# A nanobody against a halobacterial nitroreductase/quinone reductase family protein

The starting design was a 115-residue nanobody (VHH) that rested its three CDR loops and part of its framework against a nitroreductase/quinone reductase family protein from Halobacteria. All structures and binding outcomes here were computed by a model, not measured. Residues are numbered sequentially along each chain, not by an antibody scheme.

Target sequence: MSRLLRSPLHPLVSDSIMLLTFTGSKTGREYTTPVGYWVKNGHLIVTTQSPWWRNLKGGQPVSMQVQGQHREGIATPHPDPEDATQYIKEFIDRHGTDATRRLGIRIRGDREPTLDELEAGVEGTVVIDIELTDDKPPVR

Starting design: QVQLQESGGGLVQPGGSLRLSCAASGSIDSPDFMGWYRQPPGKQREWVATITIDGTPFYADSVKGRFAISRDNAKNTVYLQMNDLKPEDTAVYYCNAILNLRESWGQGTQVTVSS

Backbone model:
């Protein structure tokens, strides 16, 4: 079986999905979308290449169904590619080179990606940084 | 880039069932997420169900208990079993997949529940 460098028994991809609900800036209506996420210093980090991130400009309230719980927060988009590169580099530094391939960053061998490879791999990606605002314990 | 092909749409009476399929091609890797959205007539596209690569399903509240999503990673295919169909389930159903931060969409398949 051909796998990513992480085994199918590495459920972070599957255990790292949540439902994100936000308000459309033009319509005033709520929209719910599934997103992948990871945790950084108690924040939930989401990446997207879809234009719905524009509804979050300026930091906007969101609600989430994450790990079986309803949570609330402020979601701030970071459309600058340098920001996306920094978030993704930090994720890779914490989780090892296996994370590089999970994010679709093409490199040969087992080396760490160069800055140029990271920047190319994150092209078109917007990072959304979600700070939890409810009185519940941090998401782990 | 992943290419998606839906099938299984059609006309069905209220209370009936349909099974949608969506095959992914154009990559040797299984998509991280596969799922379904729908667009009812005159309305915005809305999320229906998503399944992760390891088979964990998620559902919109409006379809919980009636719809079941599953996937076959060997065939890179996602299925949506739709039971107890209601007129409000009438929509174009779109397959969706995410692989390597890239989102792909199918062309859509029409589901019509006649009242």
């Amino acid at each position: 079986m051909s796998r990513l460098l992480r085994s199918p028994l590495h459920p972070l991809v599957s255990d790292s999905i949540m439902l994100l609900t936000f308000t459309g800036s033009k319509t005033g209506r709520e929209y719910t979308t599934p997103v992948g996420y990871w945790v950084k210093n108690g924040h939930l980090i989401v990446t997207t290449q879809s234009p719905w991130w524009r509804n979050l400009k300026g930091g906007q309230p969101v609600s989430m169904q994450v790990q079986g719980q309803h949570r609330e927060g402020i979601a701030t988009p970071h459309p600058d590619p340098e920001d996306a590169t920094q978030y993704i580099k930090e994720f890779i530094d914490r989780h090892g080179t296996d994370a590089t391939r999970r994010l679709g960053i093409r490199i040969r061998g087992d080396r760490e990606p160069t800055l140029d490879e990271l920047e190319a791999g994150v092209e078109g990606t917007v990072v959304i940084d979600i700070e939890l605002t409810d009185d519940k314990p941090p998401v782990r | 880039q992943v290419q998606l092909q839906e099938s299984g749409g059609g006309l069905v009476q209220p209370g009936g069932s349909l099974r949608l399929s969506c095959a992914a091609s154009g990559s040797i890797d299984s998509p991280d997420f596969m799922g379904w959205y729908r667009q009812p007539p005159g309305k915005q596209r809305e999320w229906v169900a998503t399944i992760t690569i390891d088979g964990t399903p998620f559902y919109a509240d409006s379809v919980k208990g009636r719809f079941a999503i599953s996937r076959d990673n060997a065939k890179n295919t996602v299925y949506l079993q739709m039971n107890d169909l209601k007129p409000e389930d009438t929509a174009v159903y779109y397959c969706n997949a995410i692989l390597n931060l890239r989102e792909s969409w199918g062309q859509g398949t029409q589901v019509t529940v006649s009242s």

The binder's Phe33, Thr52 and Phe58 gathered around target Ile17, on a strand. Framework Trp47 lay across target Leu19, Thr32 and Pro34, and framework Gln44 hydrogen-bonded to target Tyr31. In CDR3, Asn100, Leu101 and Arg102 met target Gly104, Leu103 and Gln49 respectively, while Glu103 hydrogen-bonded to target Ser50.

## Around target Ile17 and the Gln49–Ser50 loop

Design 1 carried T52I/T56I in CDR2. Thr52 had touched target Ile17, while Thr56 had no lasting partner. The model suggested that affinity stayed about where it was, and the start remained the baseline. Ile52 reached target Val13, Ser14 and Ile17, and Ile56 grazed target Ser14, but binder Phe33 lost target Gly36, perhaps offsetting the added packing.

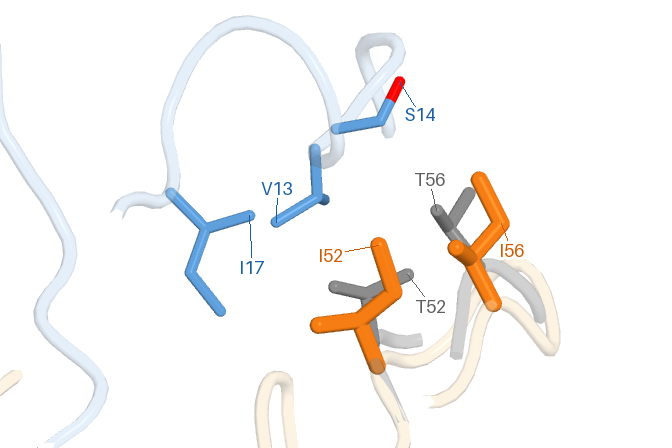
T52I/T56I beside target Val13, Ser14 and Ile17, with old side chains gray, new ones orange and target residues blue. Each close-up shows one of several predicted models, with close polar atoms joined by dashes; the text follows the consensus of the predictions, so the two can differ.

Design 2 made F33W in CDR1, where phenylalanine had rested against target Ile17 and Gly36. With this mutation, predicted binding went up, and Trp33 joined the baseline. It kept both contacts and added target Val35. The larger indole probably covered more of the nonpolar strand surface.

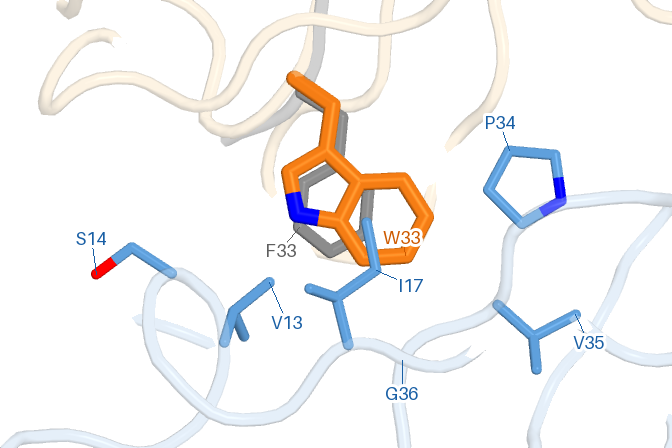
F33W with target Ile17, Pro34, Val35 and Gly36.

Design 3 combined F58K/E103G. Phe58 in CDR2 had touched target Ile17, and Glu103 in CDR3 had hydrogen-bonded to target Ser50 and, through its backbone, to target Gln49. The predicted change in binding was a large decrease. The model could not place the binder reliably, so no new contacts could be read. A charge beside a nonpolar residue, or a looser CDR3 without its carboxylate, could have been responsible.

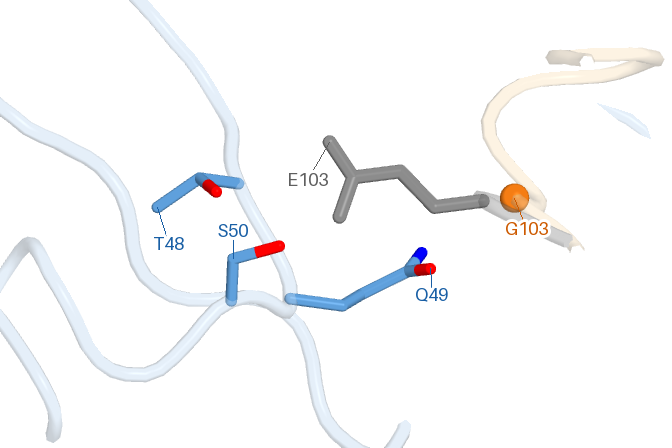
E103G laid onto the baseline pose, near target Thr48, Gln49 and Ser50.

Design 4, W33I/F58E, replaced two aromatic residues that had shared target Ile17, with Trp33 also covering target Val35 and Gly36. Predicted binding moved downward. Ile33 kept only target Ile17, and Glu58 found no stable partner. The binder shifted, and its Arg102 lost a hydrogen bond to the backbone of target Gly121. Reduced nonpolar coverage was a likely cause, though neither mutation was tested alone.

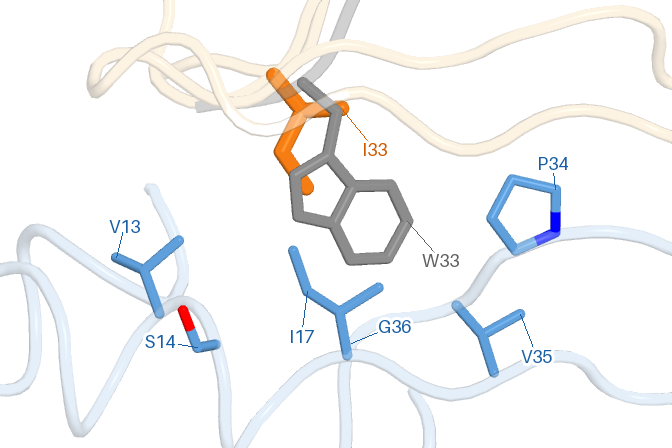
W33I with target Ile17, Pro34, Val35 and Gly36.

Design 5 made F58Y/E103P, changing the ring that had touched target Ile17 and the glutamate bonded to target Gln49 and Ser50. Compared with the baseline, it showed a large loss of predicted affinity, and no dependable pose emerged. Tyrosine is a mild substitute for phenylalanine, whereas proline removes both the carboxylate and the backbone NH, making E103P the stronger suspect.

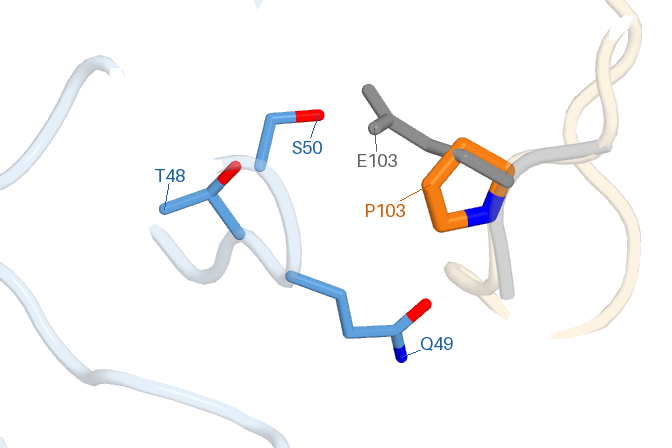
E103P laid onto the baseline pose, near target Thr48, Gln49 and Ser50.

## CDR1, CDR3 and the target's helices

Design 6 carried W33L/L101S. Trp33 had covered target Ile17, Val35 and Gly36, while Leu101 in CDR3 had touched target Leu103 and used its backbone to hydrogen-bond to target Gln49. The model suggested lower affinity than before. In a shifted pose, Leu33 retained only target Ile17, Ser101 bonded to the backbone of target Arg102, and binder Asn100 left target Gly104. As with isoleucine, the smaller residue at 33 seemed unable to span the strands, although the serine may also have contributed.

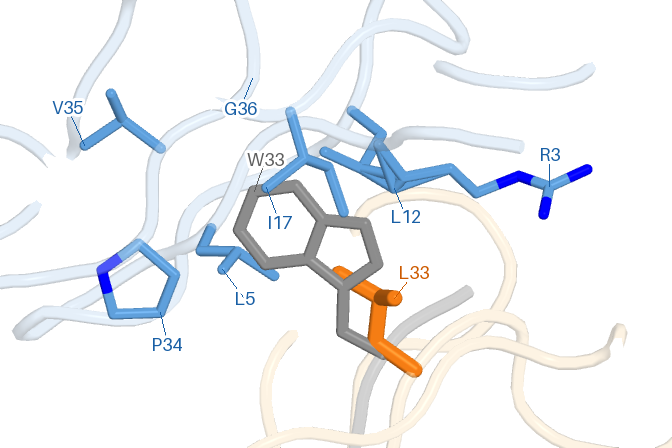
W33L with target Leu12, Ile17, Pro34, Val35 and Gly36.

Design 7 made N100T/L101G in CDR3. Asn100 had lain against target Leu103 and Gly104, and Leu101 had engaged target Leu103 and Gln49. With these mutations, predicted binding roughly stayed put, and the baseline was kept. Thr100 touched target Arg101, and backbone-to-backbone hydrogen bonds joined Thr100 to target Gly104 and Gly101 to target Arg102. This main-chain pairing may have compensated for the missing leucine.

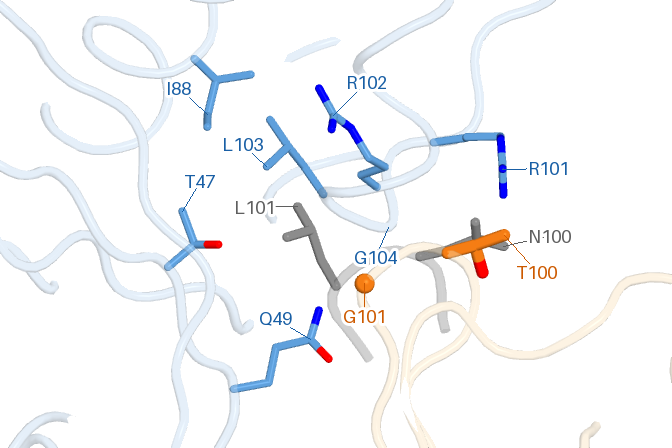
N100T/L101G with target Gln49, Arg101, Arg102, Leu103 and Gly104.

Design 8 introduced L101I/R102G. Leu101 had contacted target Gln49 and Leu103, while binder Arg102 had leaned on target Gln49 and hydrogen-bonded to the backbones of target Gly121 and Glu123. The computed change in binding was a decrease. The pose moved, and Ile101 settled among target Trp38, Ile88, Phe91 and Leu103, its backbone bonding to target Thr47. Gly102 only brushed that threonine, and binder Asn100 lost target Gly104. Losing the arginine's bonds may have outweighed the new hydrophobic packing.

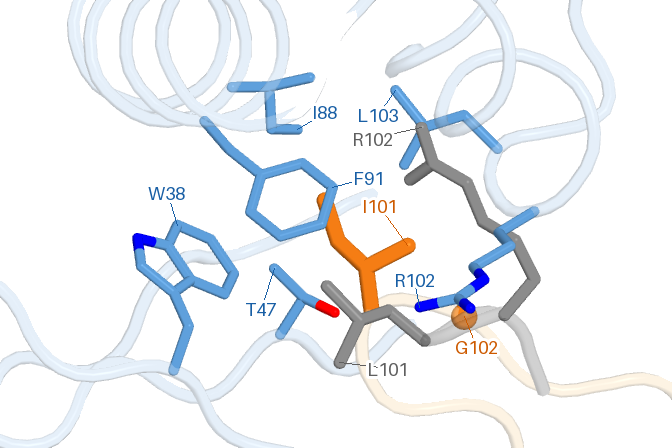
L101I/R102G with target Trp38, Thr47, Ile88, Phe91 and Leu103, the old binder laid onto the new pose.

Design 9, L101W/R102K, changed the same pair, which together had contacted target Gln49, Leu103, Gly121 and Glu123. Predicted binding showed no clear movement, so neither mutation was kept. Trp101 reached target Trp38, Ile88, Phe91 and Leu103 while retaining the backbone bond to target Gln49, and Lys102 preserved the bonds to target Gly121 and Glu123. Binder Asn100 again lost target Gly104. Set beside design 8, this hinted that a long cationic donor at 102 was useful, and that more bulk at 101 did not guarantee a gain.

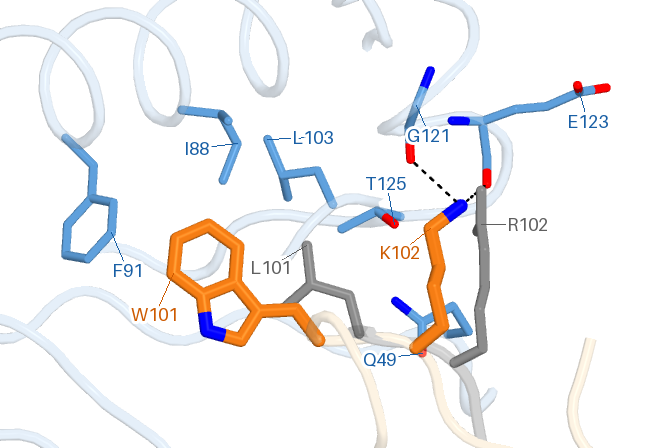
L101W/R102K with target Ile88, Phe91, Leu103, Gly121 and Glu123.

Design 10 replaced two acids with D29H/E103S. Asp29 in CDR1 had formed a salt bridge with target Arg101, and Glu103 had bonded to target Gln49 and Ser50. Against the baseline, this binder showed a large loss of predicted affinity and could not be positioned with confidence. Replacing Glu103 was the common thread with designs 3 and 5, although removing the salt bridge could also have mattered.

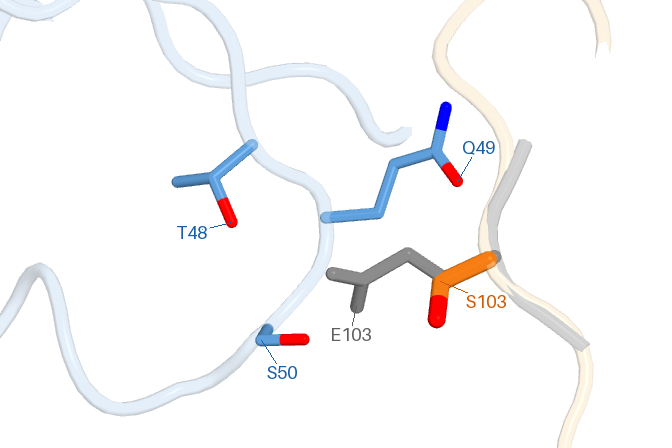
E103S laid onto the baseline pose, near target Thr48, Gln49 and Ser50.

## CDR2 near target Asp15 and Pro34

Design 11 made D54S in CDR2. Asp54 had formed a salt bridge with target Arg6 in the baseline. The model suggested essentially unchanged affinity, and the mutation was not carried forward. Ser54 hydrogen-bonded to target Asp15, apparently trading one polar contact for another of similar worth.

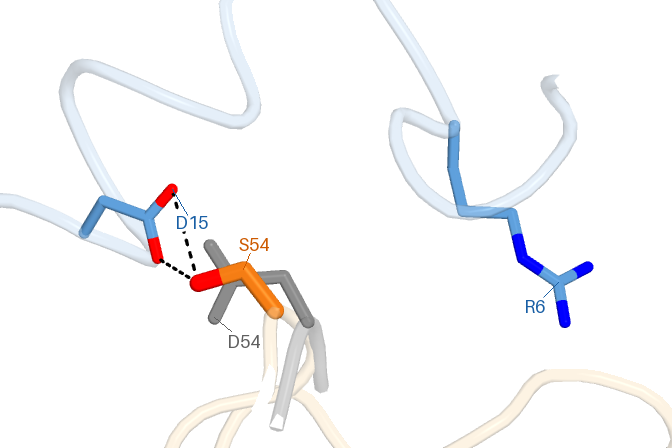
D54S with target Arg6 and Asp15.

Design 12 carried T50D/I53T, also in CDR2. Thr50 had sat against target Pro34, and Ile53 had made no persistent contact. With this pair, predicted binding fell sharply, leaving no trustworthy pose. Pressing a carboxylate against a nonpolar proline ring would probably be costly, though an effect of Thr53 on the loop could not be excluded.

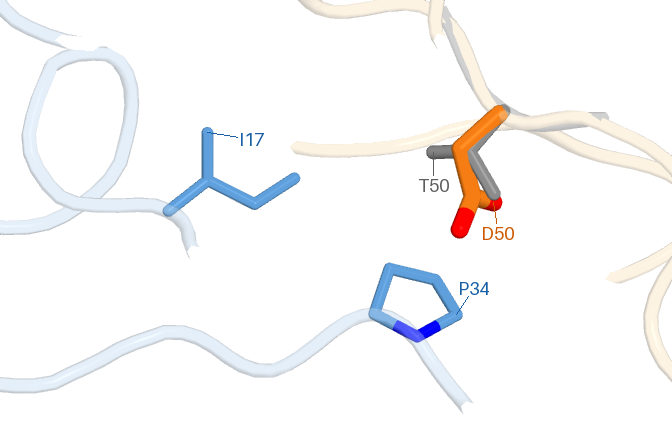
T50D laid onto the baseline pose, near target Ile17 and Pro34.

Design 13 made T56N, at a CDR2 position with no regular target partner. The predicted change in binding was a large decrease. Asn56 had no partner either, but the binder shifted and its Leu101 lost the backbone bond to target Gln49. The contacts did not explain a loss of this size, especially as isoleucine had been tolerated here in design 1.

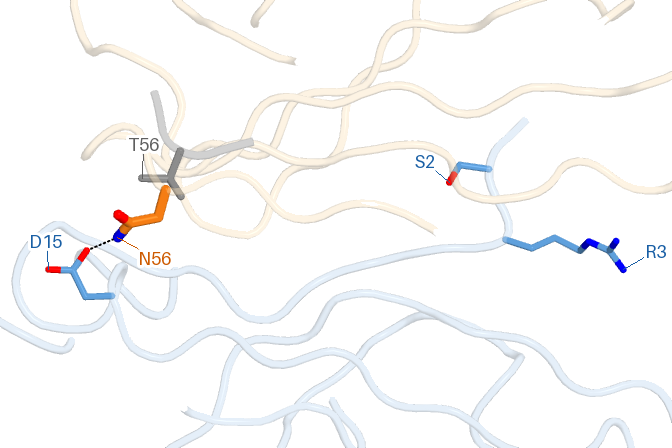
T56N with target Ser2, Arg3 and Asp15.

## Target Phe91, Arg102 and the neighbouring strands

Design 14 introduced L99A/L101P in CDR3, on a baseline still carrying only F33W. Leu99 had not consistently touched the target, while Leu101 had contacted target Leu103 and Gln49. Predicted binding moved upward, and both mutations were kept. In a new pose, Ala99 touched target Arg102, and Pro101 nestled against target Thr47, Ile88, Phe91 and Leu103, its backbone bonding to that threonine.

Binder Asn100 exchanged target Gly104 for target Gly36 and gained a backbone bond to target Arg102, while binder Glu103 added packing against target Thr48. Proline may have stiffened the loop in a shape suited to the hydrophobic patch, but its share could not be separated from the alanine's.

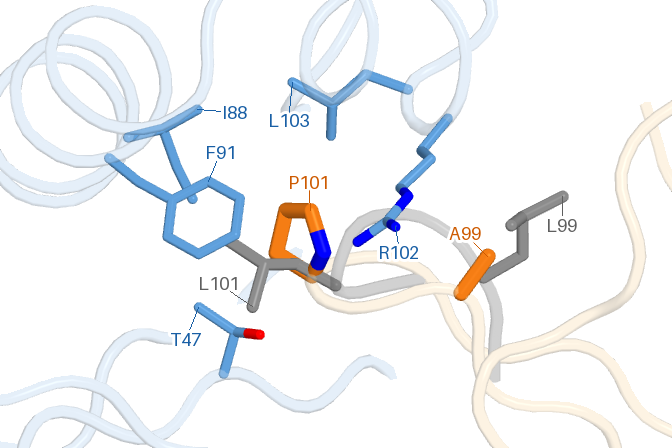
L99A/L101P with target Thr47, Ile88, Phe91, Arg102 and Leu103, the old binder laid onto the new pose.

Design 15 made N100D/P101Q. Asn100 had contacted target Gly36 and Arg102, and Pro101 had occupied the patch around target Ile88 and Phe91. Compared with the new baseline, this binder showed a large loss of predicted affinity, with no reliable pose. A charge and a flexible polar side chain probably suited this largely nonpolar site poorly, though either could have dominated.

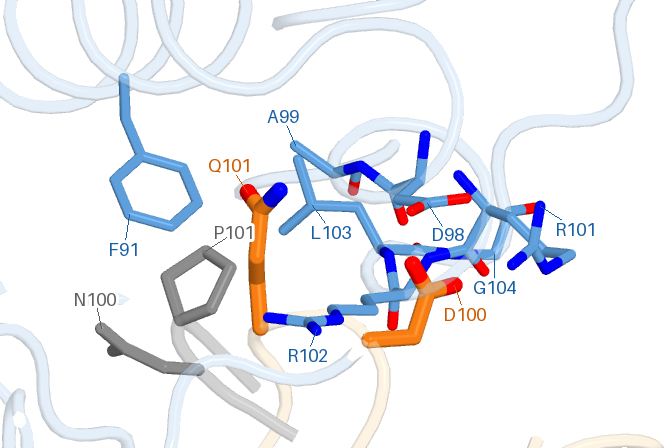
N100D/P101Q laid onto the baseline pose, near target Phe91, Arg102 and Leu103.

Design 16 carried N100Y/E103Q. Asn100 had touched target Gly36 and bonded through its backbone to target Arg102, while Glu103 had held a hydrogen-bond network with target Thr48, Gln49 and Ser50. The model suggested lower affinity. Tyr100 kept only target Gly36, and Gln103 kept bonds to target Gln49 and Ser50 but lost target Thr48.

Elsewhere, binder Phe58 regained target Ile17, but Thr50 lost target Pro34, Ala99 lost target Arg102, and Pro101 lost its bond to target Thr47. The amide seemed only a partial substitute for the carboxylate, and the bulky tyrosine may have disturbed the fit.

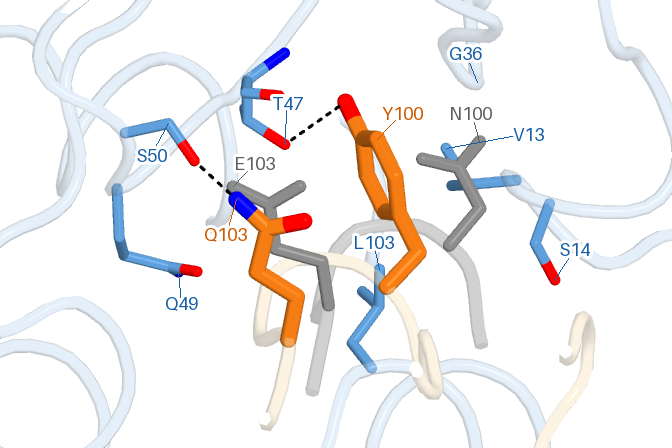
N100Y/E103Q with target Gly36, Thr47, Gln49 and Ser50.

Design 17 combined T52I/N100T. In this baseline, Thr52 in CDR2 had no stable contact, and Asn100 in CDR3 had met target Gly36 and Arg102. With these mutations, predicted binding went up, and both were kept. Ile52 reached target Ile17, while Thr100 packed against target Phe91 and retained the backbone bond to target Arg102.

The pose shifted, bringing binder Arg102 against target Arg102 and Leu103, while Ala99 left target Arg102 and Pro101 left target Thr47. Added nonpolar contact in both loops was a plausible reason for the gain. Each mutation had earlier appeared in a neutral pair, so their value may have depended on each other or on the reshaped CDR3.

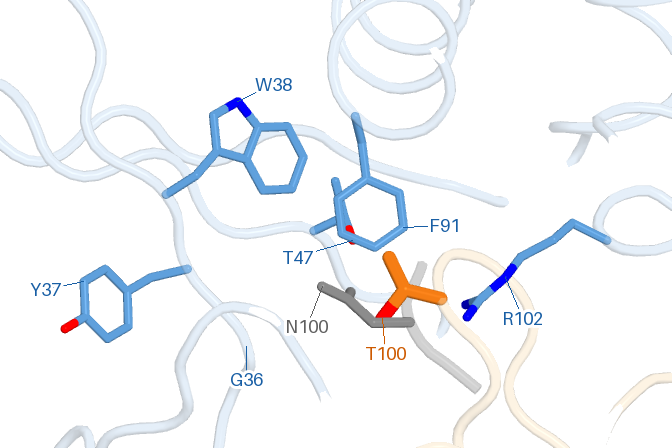
N100T with target Gly36, Trp38, Thr47, Phe91 and Arg102.

## The whole interface

Design 17 was the best overall, carrying F33W/T52I/L99A/N100T/L101P. Its predicted binding was far better than the start's, and its interface was modelled with confidence.

Final design: QVQLQESGGGLVQPGGSLRLSCAASGSIDSPDWMGWYRQPPGKQREWVATIIIDGTPFYADSVKGRFAISRDNAKNTVYLQMNDLKPEDTAVYYCNAIATPRESWGQGTQVTVSS

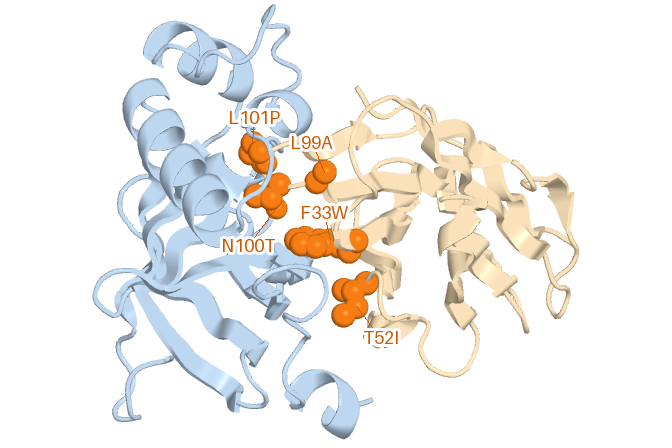
The final complex, with the target pale blue, the binder pale orange and side chains that differ from the start as orange spheres.

The predictions favored broad nonpolar coverage of the target's strands. Binder Trp33, spanning target Ile17, Val35 and Gly36, was the only gain traced to a single mutation. It was joined by Ile52 on target Ile17 and a small, uncharged Thr50 on target Pro34. Framework Tyr37, Gln44 and Trp47 also met the strands but were never varied.

In CDR3, the predictions favored compact residues, with Ala99 preceding Thr100 and Pro101 against target Ile88, Phe91 and Leu103. They also favored a long cationic residue at binder position 102, and Glu103 to hydrogen-bond with target Thr48, Gln49 and Ser50. Binder Asp29 and Asp32 supplied salt bridges to target Arg101 and Arg102 respectively.

The predictions argued against replacing binder Glu103, shrinking Trp33, removing the side chain at 102, placing charges at 50, 58 or 100, or exchanging Pro101 for glutamine, although each of these warnings came from paired mutations. Asparagine at binder position 56 was disfavored on its own, even though that position made no lasting contact with the target.